The target was a glutathione S-transferase domain protein from Cyanophyceae.

Target sequence: MSVQADTTAPQLILHITQRSQWEQARREGIYRGDTLDTEGFIHCSTPAQIVKVANKFFFQHQELIVLWIDSRRVLVEIKYEESEPEEQYPHIYGSLNIDAVIKVIEFARGANGKFEFPPQLVGFT

Starting nanobody, numbered sequentially along the chain: QVQLVESGGGMVQPGGSLRLSCAASGFTGRVLIESWVRRAPGKGPEWVSVIFDDGGDTSYADSVEGRFTISRDNAKNTLYLQMNSLKPEDTALYYCARLDDDEPDYETYWGQGTQVTVSS

Backbone model:
């Protein structure tokens, strides 16, 4: 079920992808991700959601990065919808224009094999 | 002009408690991420805790979980870190950091830090 975005939703949204997919998108001028054709949208997360999403869905992936997306610059519709009970996630309903991506950061597992909060989100360079 | 001012540091014996404050002024945007970061003598910066939005979800470094509590008072625009069961290893300069959602470049603002010293 889709829900209208409210005024308290963050303008900054995040997307986890593989470095190779992003490099291809930069060459092509547009990013599609893995789920656009099969689910109809690109899965995104707020900063508060990113670590649990990574640990739930990306535990076997390598060379992951996080795209910082300014939702104000996205050319297609963003809907906040339930992907888990009682929690809304931002979904981009179409191809992502790459100029909406304002920053790219590495996203790696800690020593225990779990993803941890990326320090770059709190100002570490 | 924006400003973050930490306070509440000091000298305390092991097992003691302190409460740090970070008063924000001049900010016009909505907070997205606030955090505490510490720098111990001779070491690089270490992330301690983060709170999202106006007081929603929180997270802690393993070394402080169960002993430290991050919180904020939205009316006072002030971030807190309650530190209990303090250890000598917690001795550090503690900084607050703030990232607003409407920041054009999503740059983080930092305070100047407050010293916490845990020793016998």
């Amino acid at each position: 079920m889709s829900v209208q975005a409210d005024t308290t939703a963050p303008q900054l949204i995040l997307h986890i992808t593989q470095r190779s997919q992003w490099e291809q998108a930069r060459r092509e001028g547009i990013y599609r991700g893995d789920t656009l054709d099969t689910e109809g949208f690109i899965h995104c997360s707020t900063p508060a959601q990113i670590v649990k999403v990574a640990n739930k869905f990306f535990f076997q992936h390598q060379e992951l990065i996080v795209l910082w997306i300014d939702s104000r610059r996205v050319l297609v519709e963003i809907k906040y919808e339930e992907s888990e009970p009682e929690e809304q996630y931002p979904h981009i309903y179409g191809s992502l224009n790459i100029d909406a991506v304002i920053k790219v950061i590495e996203f790696a597992r800690g020593a225990n094999g779990k993803f941890e909060f990326p320090p770059q989100l709190v100002g570490f360079t | 002009q924006v400003q973050l001012v930490e306070s509440g540091g000091g000298m305390v014996q092991p097992g003691g408690s302190l409460r740090l404050s970070c008063a924000a002024s001049g900010f016009t945007g909505r907070v997205l991420i606030e955090s505490w970061v510490r720098r111990a003598p001779g070491k690089g910066p270490e992330w301690v805790s983060v709170i999202f939005d106006d007081g929603g979800d929180t997270s802690y470094a393993d070394s402080v979980e169960g002993r430290f509590t991050i919180s904020r008072d939205n009316a006072k625009n002030t971030l807190y870190l309650q530190m209990n069961s303090l250890k000598p290893e917690d001795t550090a300069l503690y900084y607050c950091a703030r990232l607003d959602d409407d920041e054009p470049d999503y740059e983080t603002y930092w305070g100047q830090g407050t010293q916490v010293t845990v020793s016998s």

All structures were computed, and every effect on binding was estimated from the modelled complexes rather than measured.

## Variant 1: I33→Y

In CDR1 of the binder, I33, which rested against target P47, was replaced by tyrosine. Predicted affinity fell sharply relative to the starting design. The variant could not be placed reliably on the target, so its contacts were unknown, but the aromatic ring may have needed more room than the site offered.

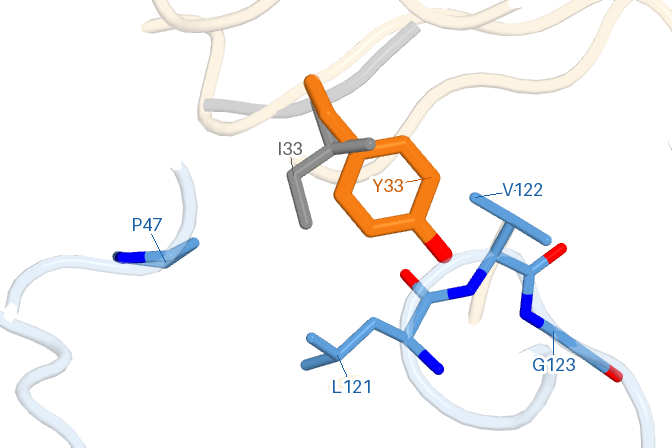
I33→Y laid onto the starting pose near target P47, L121, V122 and G123, with the old side chain gray, the new one orange and target residues blue. Dashes in these pictures mark polar contacts in a single prediction; some don't hold up in repeat predictions, and the text doesn't count them.

## Variant 2: Y106→F

This substitution removed the hydroxyl from Y106 in CDR3, which lay against target L12, W68 and I102. Predicted binding was essentially unchanged, and the starting design remained the incumbent. Phenylalanine kept those contacts and added target Q11 and D70, while binder R30 lost its hydrogen bond to the target T7 backbone. The ring appeared to matter more than the hydroxyl on this largely hydrophobic patch.

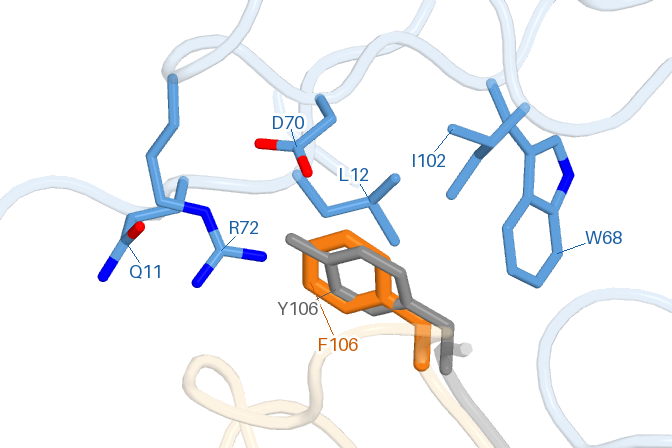
Y106→F among target Q11, L12, W68, D70, R72 and I102.

## Variant 3: D101→T and Y106→F

The same phenylalanine was combined with threonine at CDR3 position 101, where aspartate had touched target P10 and Q11 and hydrogen-bonded to the backbone of Q11 and L12. The pair was predicted to impair binding. F106 retained the hydrophobic patch, but T101 touched only Q11 and lacked the backbone bonds, and binder L32 lost target P10. Since Y106→F alone had been neutral, removal of the carboxylate was the likely cause.

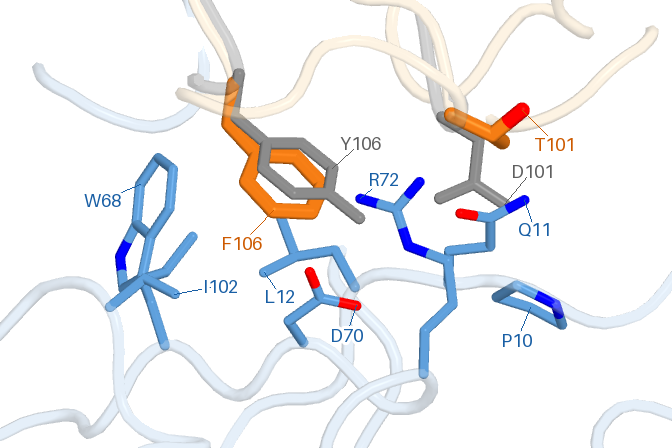
D101→T and Y106→F with target residues including P10, Q11, L12, W68 and I102.

## Variant 4: R30→N

Asparagine replaced R30 in CDR1, which had hydrogen-bonded to the backbone of target T7 and A9. Predicted binding was much weaker, and no dependable model of the complex emerged. Although asparagine can donate hydrogen bonds, it probably lacked the reach of arginine toward this target loop.

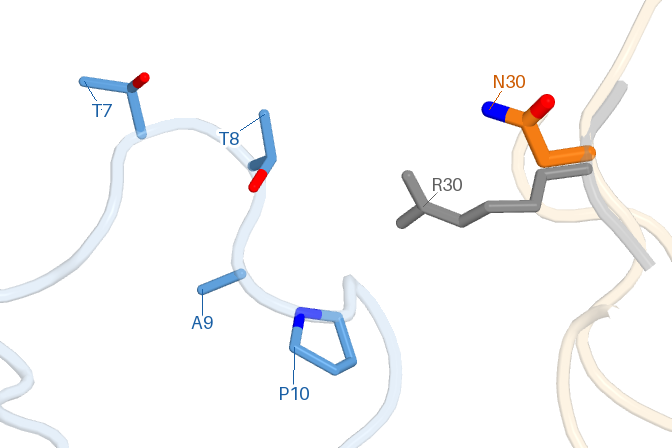
R30→N beside target T7, T8, A9 and P10.

## Variant 5: D101→V and P104→E

Within CDR3, valine replaced the aspartate that bonded to the target backbone at Q11 and L12, and glutamate replaced P104, which had no persistent target contact. A large decrease in predicted affinity followed, and the binding geometry became uncertain. Valine's side chain cannot accept hydrogen bonds, and removing proline may have loosened the loop, but the effects could not be separated.

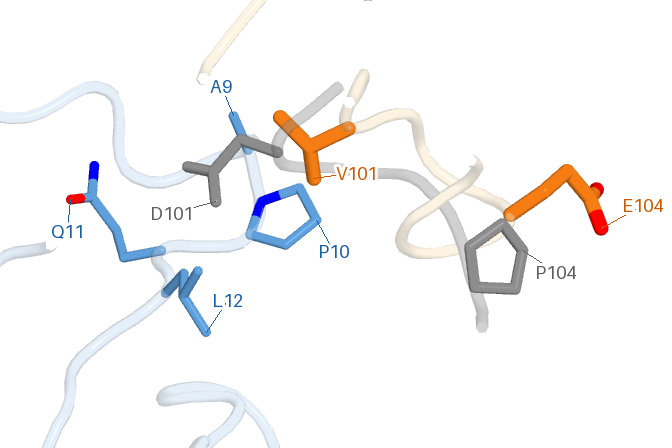
D101→V and P104→E with target A9, P10, Q11 and L12.

## Variant 6: R30→Y and F52→Q

Binder R30, the partner of the target T7 and A9 backbone, became tyrosine, while F52 in CDR2, which sat against target P47, A48 and F117, became glutamine. Together they were expected to hurt binding severely. No trustworthy placement was obtained. Either the loss of arginine's hydrogen bonds or the exchange of a nonpolar ring for a polar amide could have been responsible.

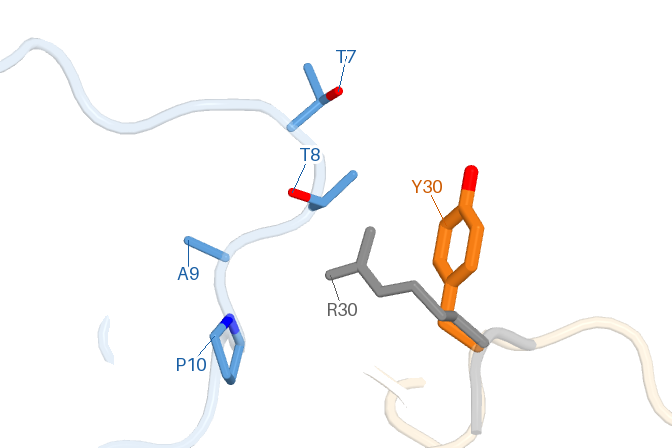
R30→Y laid onto the starting pose beside target T7, T8, A9 and P10.

## Variant 7: I33→Y and D57→A

Tyrosine again replaced binder I33, next to target P47, this time with alanine in place of D57, a CDR2 residue touching target A48. Predicted affinity dropped far below that of the incumbent, and the complex was poorly defined. I33→Y alone had done much the same, so the result showed only that D57→A did not rescue it.

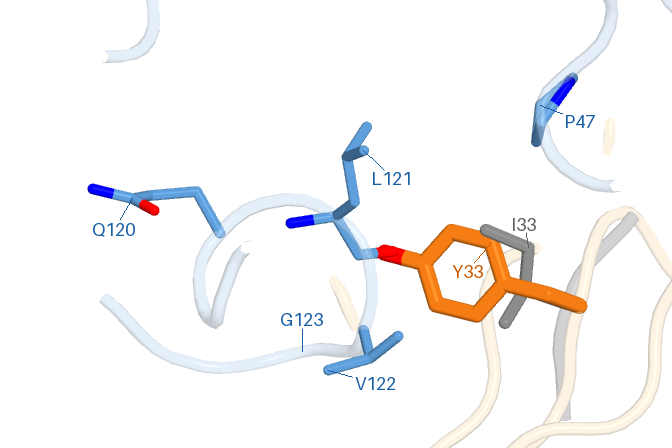
I33→Y near target P47, Q120, L121, V122 and G123.

## Variant 8: R30→I and S35→G

In CDR1, isoleucine replaced R30, which had bonded to the target T7 and A9 backbone, and glycine replaced S35, which had touched target V122. Predicted binding was far weaker. Neither new residue engaged the target consistently, and binder L32 lost target P10 and L12. New hydrogen bonds from binder Y106 to target D70 and from binder T108 to the target V122 backbone apparently could not offset the loosening of CDR1.

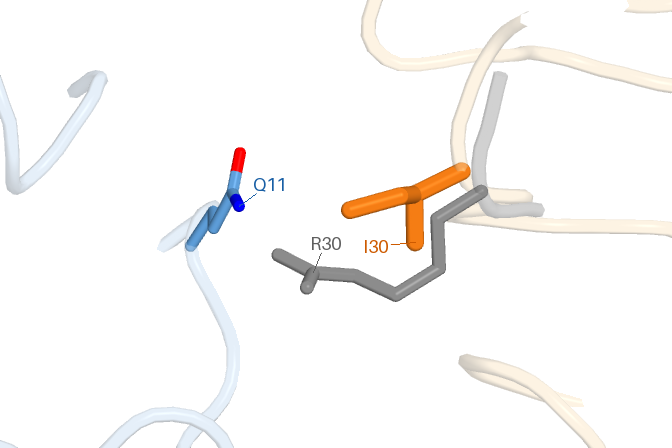
R30→I near target Q11, with the starting binder laid onto the variant's pose.

## Variant 9: S59→L and Y106→W

Leucine replaced S59 in CDR2, which had no regular target partner, and tryptophan replaced binder Y106 against target L12, W68 and I102. Predicted affinity rose markedly, and this variant became the incumbent, carrying both substitutions forward.

L59 now met target F117, extending the nonpolar cover that binder W47, V50 and F52 gave that ring. W106 kept the tyrosine's contacts and added target Q11 and D70, along with a backbone hydrogen bond to target K103. Either change could plausibly have buried more surface, and this comparison alone could not divide the credit.

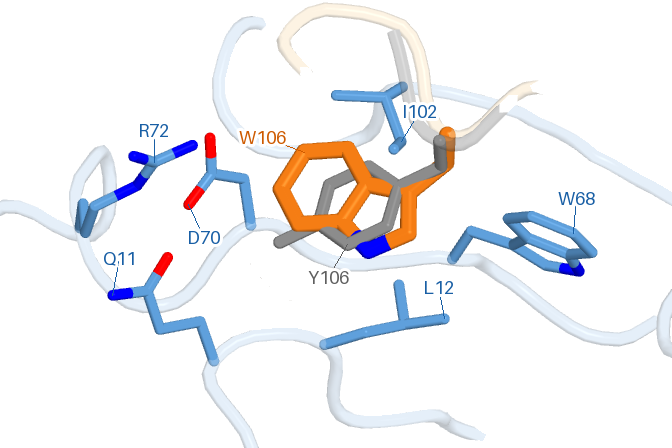
Y106→W among target Q11, L12, W68, D70, R72 and I102.

## Variant 10: I33→P and L99→T

In the new incumbent, binder I33 contacted target P47 and L121, and L99 in CDR3 only grazed the same L121. Changing them to proline and threonine, respectively, was predicted to impair binding greatly. The model settled on no reliable arrangement. Proline may have distorted CDR1, and threonine may have weakened the nonpolar surface facing target L121, but neither was tested alone.

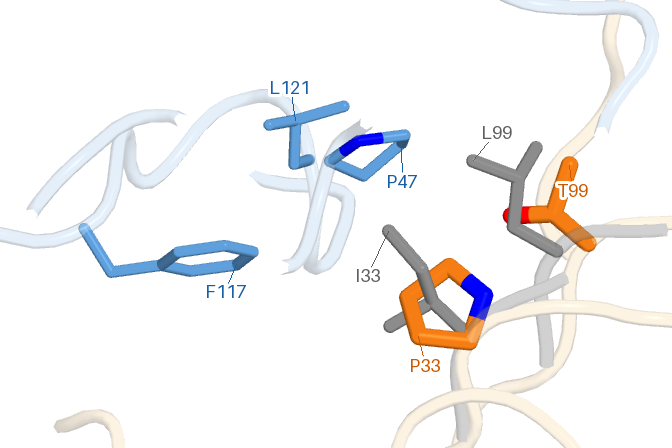
I33→P and L99→T laid onto the incumbent's pose near target P47, F117 and L121.

## Variant 11: L59→P

Binder L59, which lay against target F117, became proline. Predicted affinity decreased steeply. Proline still touched F117, but binder I33 lost target L121, binder W47 lost target V122, and binder D62 came close to the similarly charged target E116. Because proline restricts the backbone and lacks an amide hydrogen, it may have disturbed the local structure that positioned the surrounding side chains.

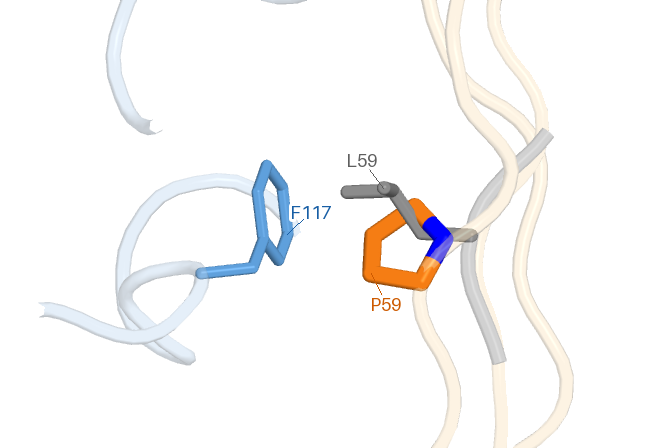
L59→P beside target F117.

## Variant 12: P104→W

Tryptophan was introduced at P104 in CDR3, which had made only marginal contact with target R73. The substitution was expected to hurt binding. W104 reached target D70, R72 and R73, and binder D101 gained a hydrogen bond to target Q11 and a salt bridge with R72. However, binder L32 lost target L12 and P47, and D101 lost target P10. The added contacts on a charged surface seemingly did not repay the loss of established nonpolar ones.

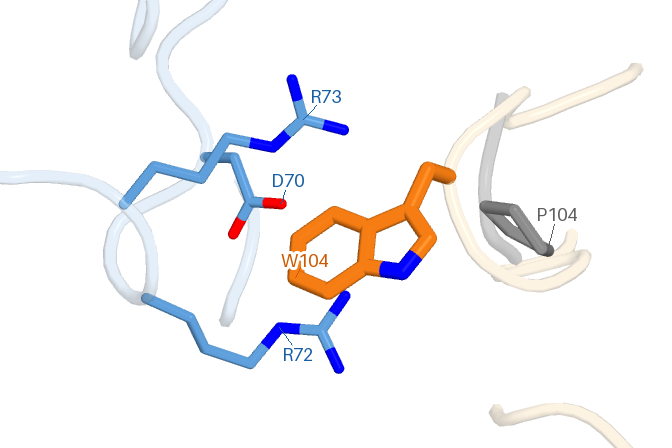
P104→W against target D70, R72 and R73.

## Variant 13: D101→G

Glycine removed the side chain of binder D101, which had touched target P10 and Q11 and bonded to the Q11 and L12 backbone. Predicted binding became much weaker. G101 made no lasting contact and the nanobody shifted, bringing its R30 into a salt bridge with target D70 but also near the positive R72 and R73. Binder L32, F52 and W106 each lost contact with a partner, suggesting that the aspartate had helped to hold the whole interface in register.

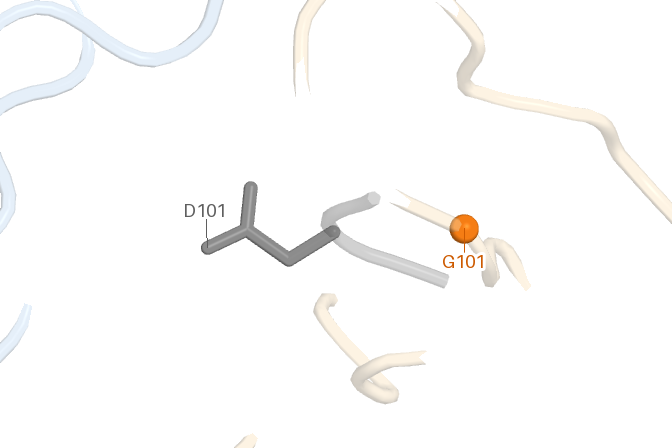
D101→G, with the incumbent laid onto the variant's pose and no target residue close enough to be drawn.

## Variant 14: L59→E and D101→Y

Glutamate replaced binder L59 beside target F117, and tyrosine replaced binder D101 at the target Q11 and L12 backbone. The result was a large fall in predicted affinity. E59 touched target V51 instead of F117, and Y101 kept only target P10, without the backbone bonds. Charge was probably unsuitable beside the phenylalanine, as was a bulky ring at the polar backbone site, although their shares remained unknown.

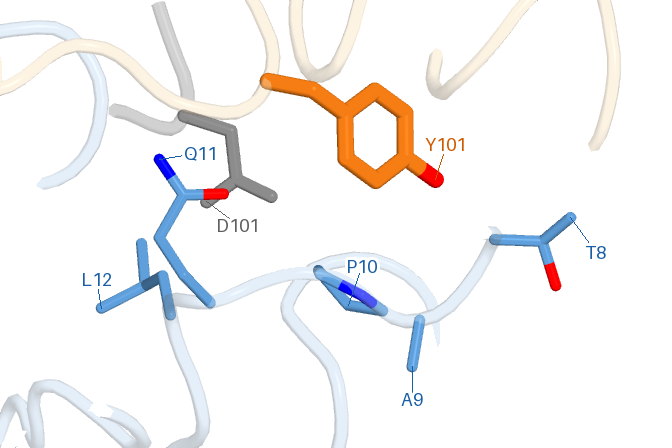
D101→Y beside target T8, A9, P10, Q11 and L12.

## Variant 15: I33→W and F52→T

Binder I33, in contact with target P47 and L121, was enlarged to tryptophan, while binder F52, against target P47, A48 and F117, was reduced to threonine. This combination was predicted to impair binding severely, and its placement was too uncertain to assign contacts. Crowding at position 33 would be consistent with the tyrosine variants, though a gap left at position 52 could also have contributed.

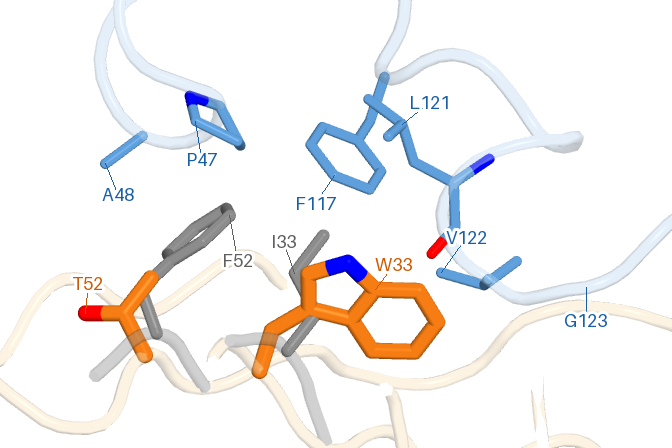
I33→W and F52→T laid onto the incumbent's pose near target residues including P47, A48, F117 and L121.

## Variant 16: W106→Y

Binder W106, which contacted target Q11, L12, W68, D70 and I102 and made a backbone hydrogen bond to K103, was returned to tyrosine. Predicted affinity increased, and the variant became the incumbent. Y106 covered target L12, W68 and I102 and hydrogen-bonded to target R72, while binder L32 regained target P10. The smaller ring may have let the nanobody seat more closely, despite touching fewer residues itself.

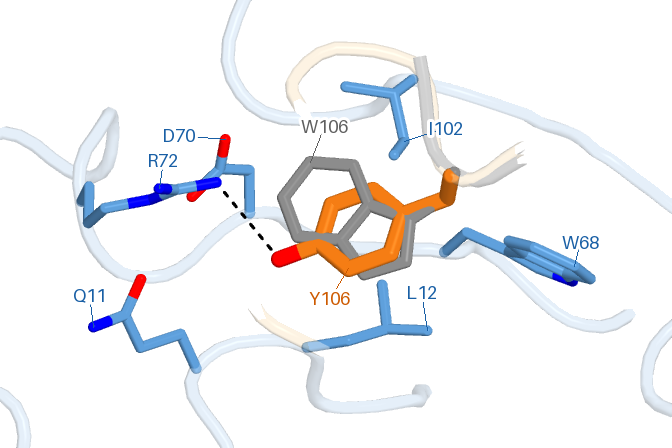
W106→Y among target Q11, L12, W68, D70, R72 and I102.

## The resulting design and the target's preferences

The best design overall was variant 16: QVQLVESGGGMVQPGGSLRLSCAASGFTGRVLIESWVRRAPGKGPEWVSVIFDDGGDTLYADSVEGRFTISRDNAKNTLYLQMNSLKPEDTALYYCARLDDDEPDYETYWGQGTQVTVSS

It differed from the starting nanobody only by S59→L, yet its predicted binding was far stronger, and its interface was modelled with confidence. The reversion thus isolated the leucine as the source of the net gain.

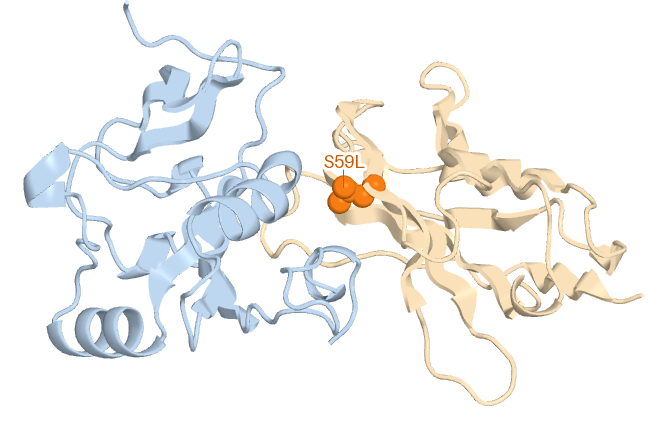
The final complex, with the target pale blue, the binder pale orange and the side chain introduced by S59→L as orange spheres.

The predictions favored a binder that covered the target's exposed nonpolar residues. Binder W47, V50, F52 and L59 gathered around target F117, with leucine preferred to serine or proline at position 59. Binder L32 and I33 supplied aliphatic contacts around target P47. Framework residues V37, P45, W47 and W110 met target F124, although they were never varied. An aromatic ring at binder position 106 suited target L12, W68 and I102: phenylalanine matched tyrosine in the starting design, and tyrosine surpassed tryptophan once L59 was present.

The models also favored polar side chains that could bond to the backbone near the target's N terminus, namely the long donor R30 and the compact acceptor D101 of the binder. Every variant that replaced either had weaker predicted binding. Also disfavored were large aromatic residues at binder positions 33 and 104 and proline at 59, while replacement of F52, proline at 33 and glutamate at 59 fared poorly but were tested only in combinations. Overall, the predictions rewarded extending an existing hydrophobic patch while preserving the hydrogen bonding to the target backbone.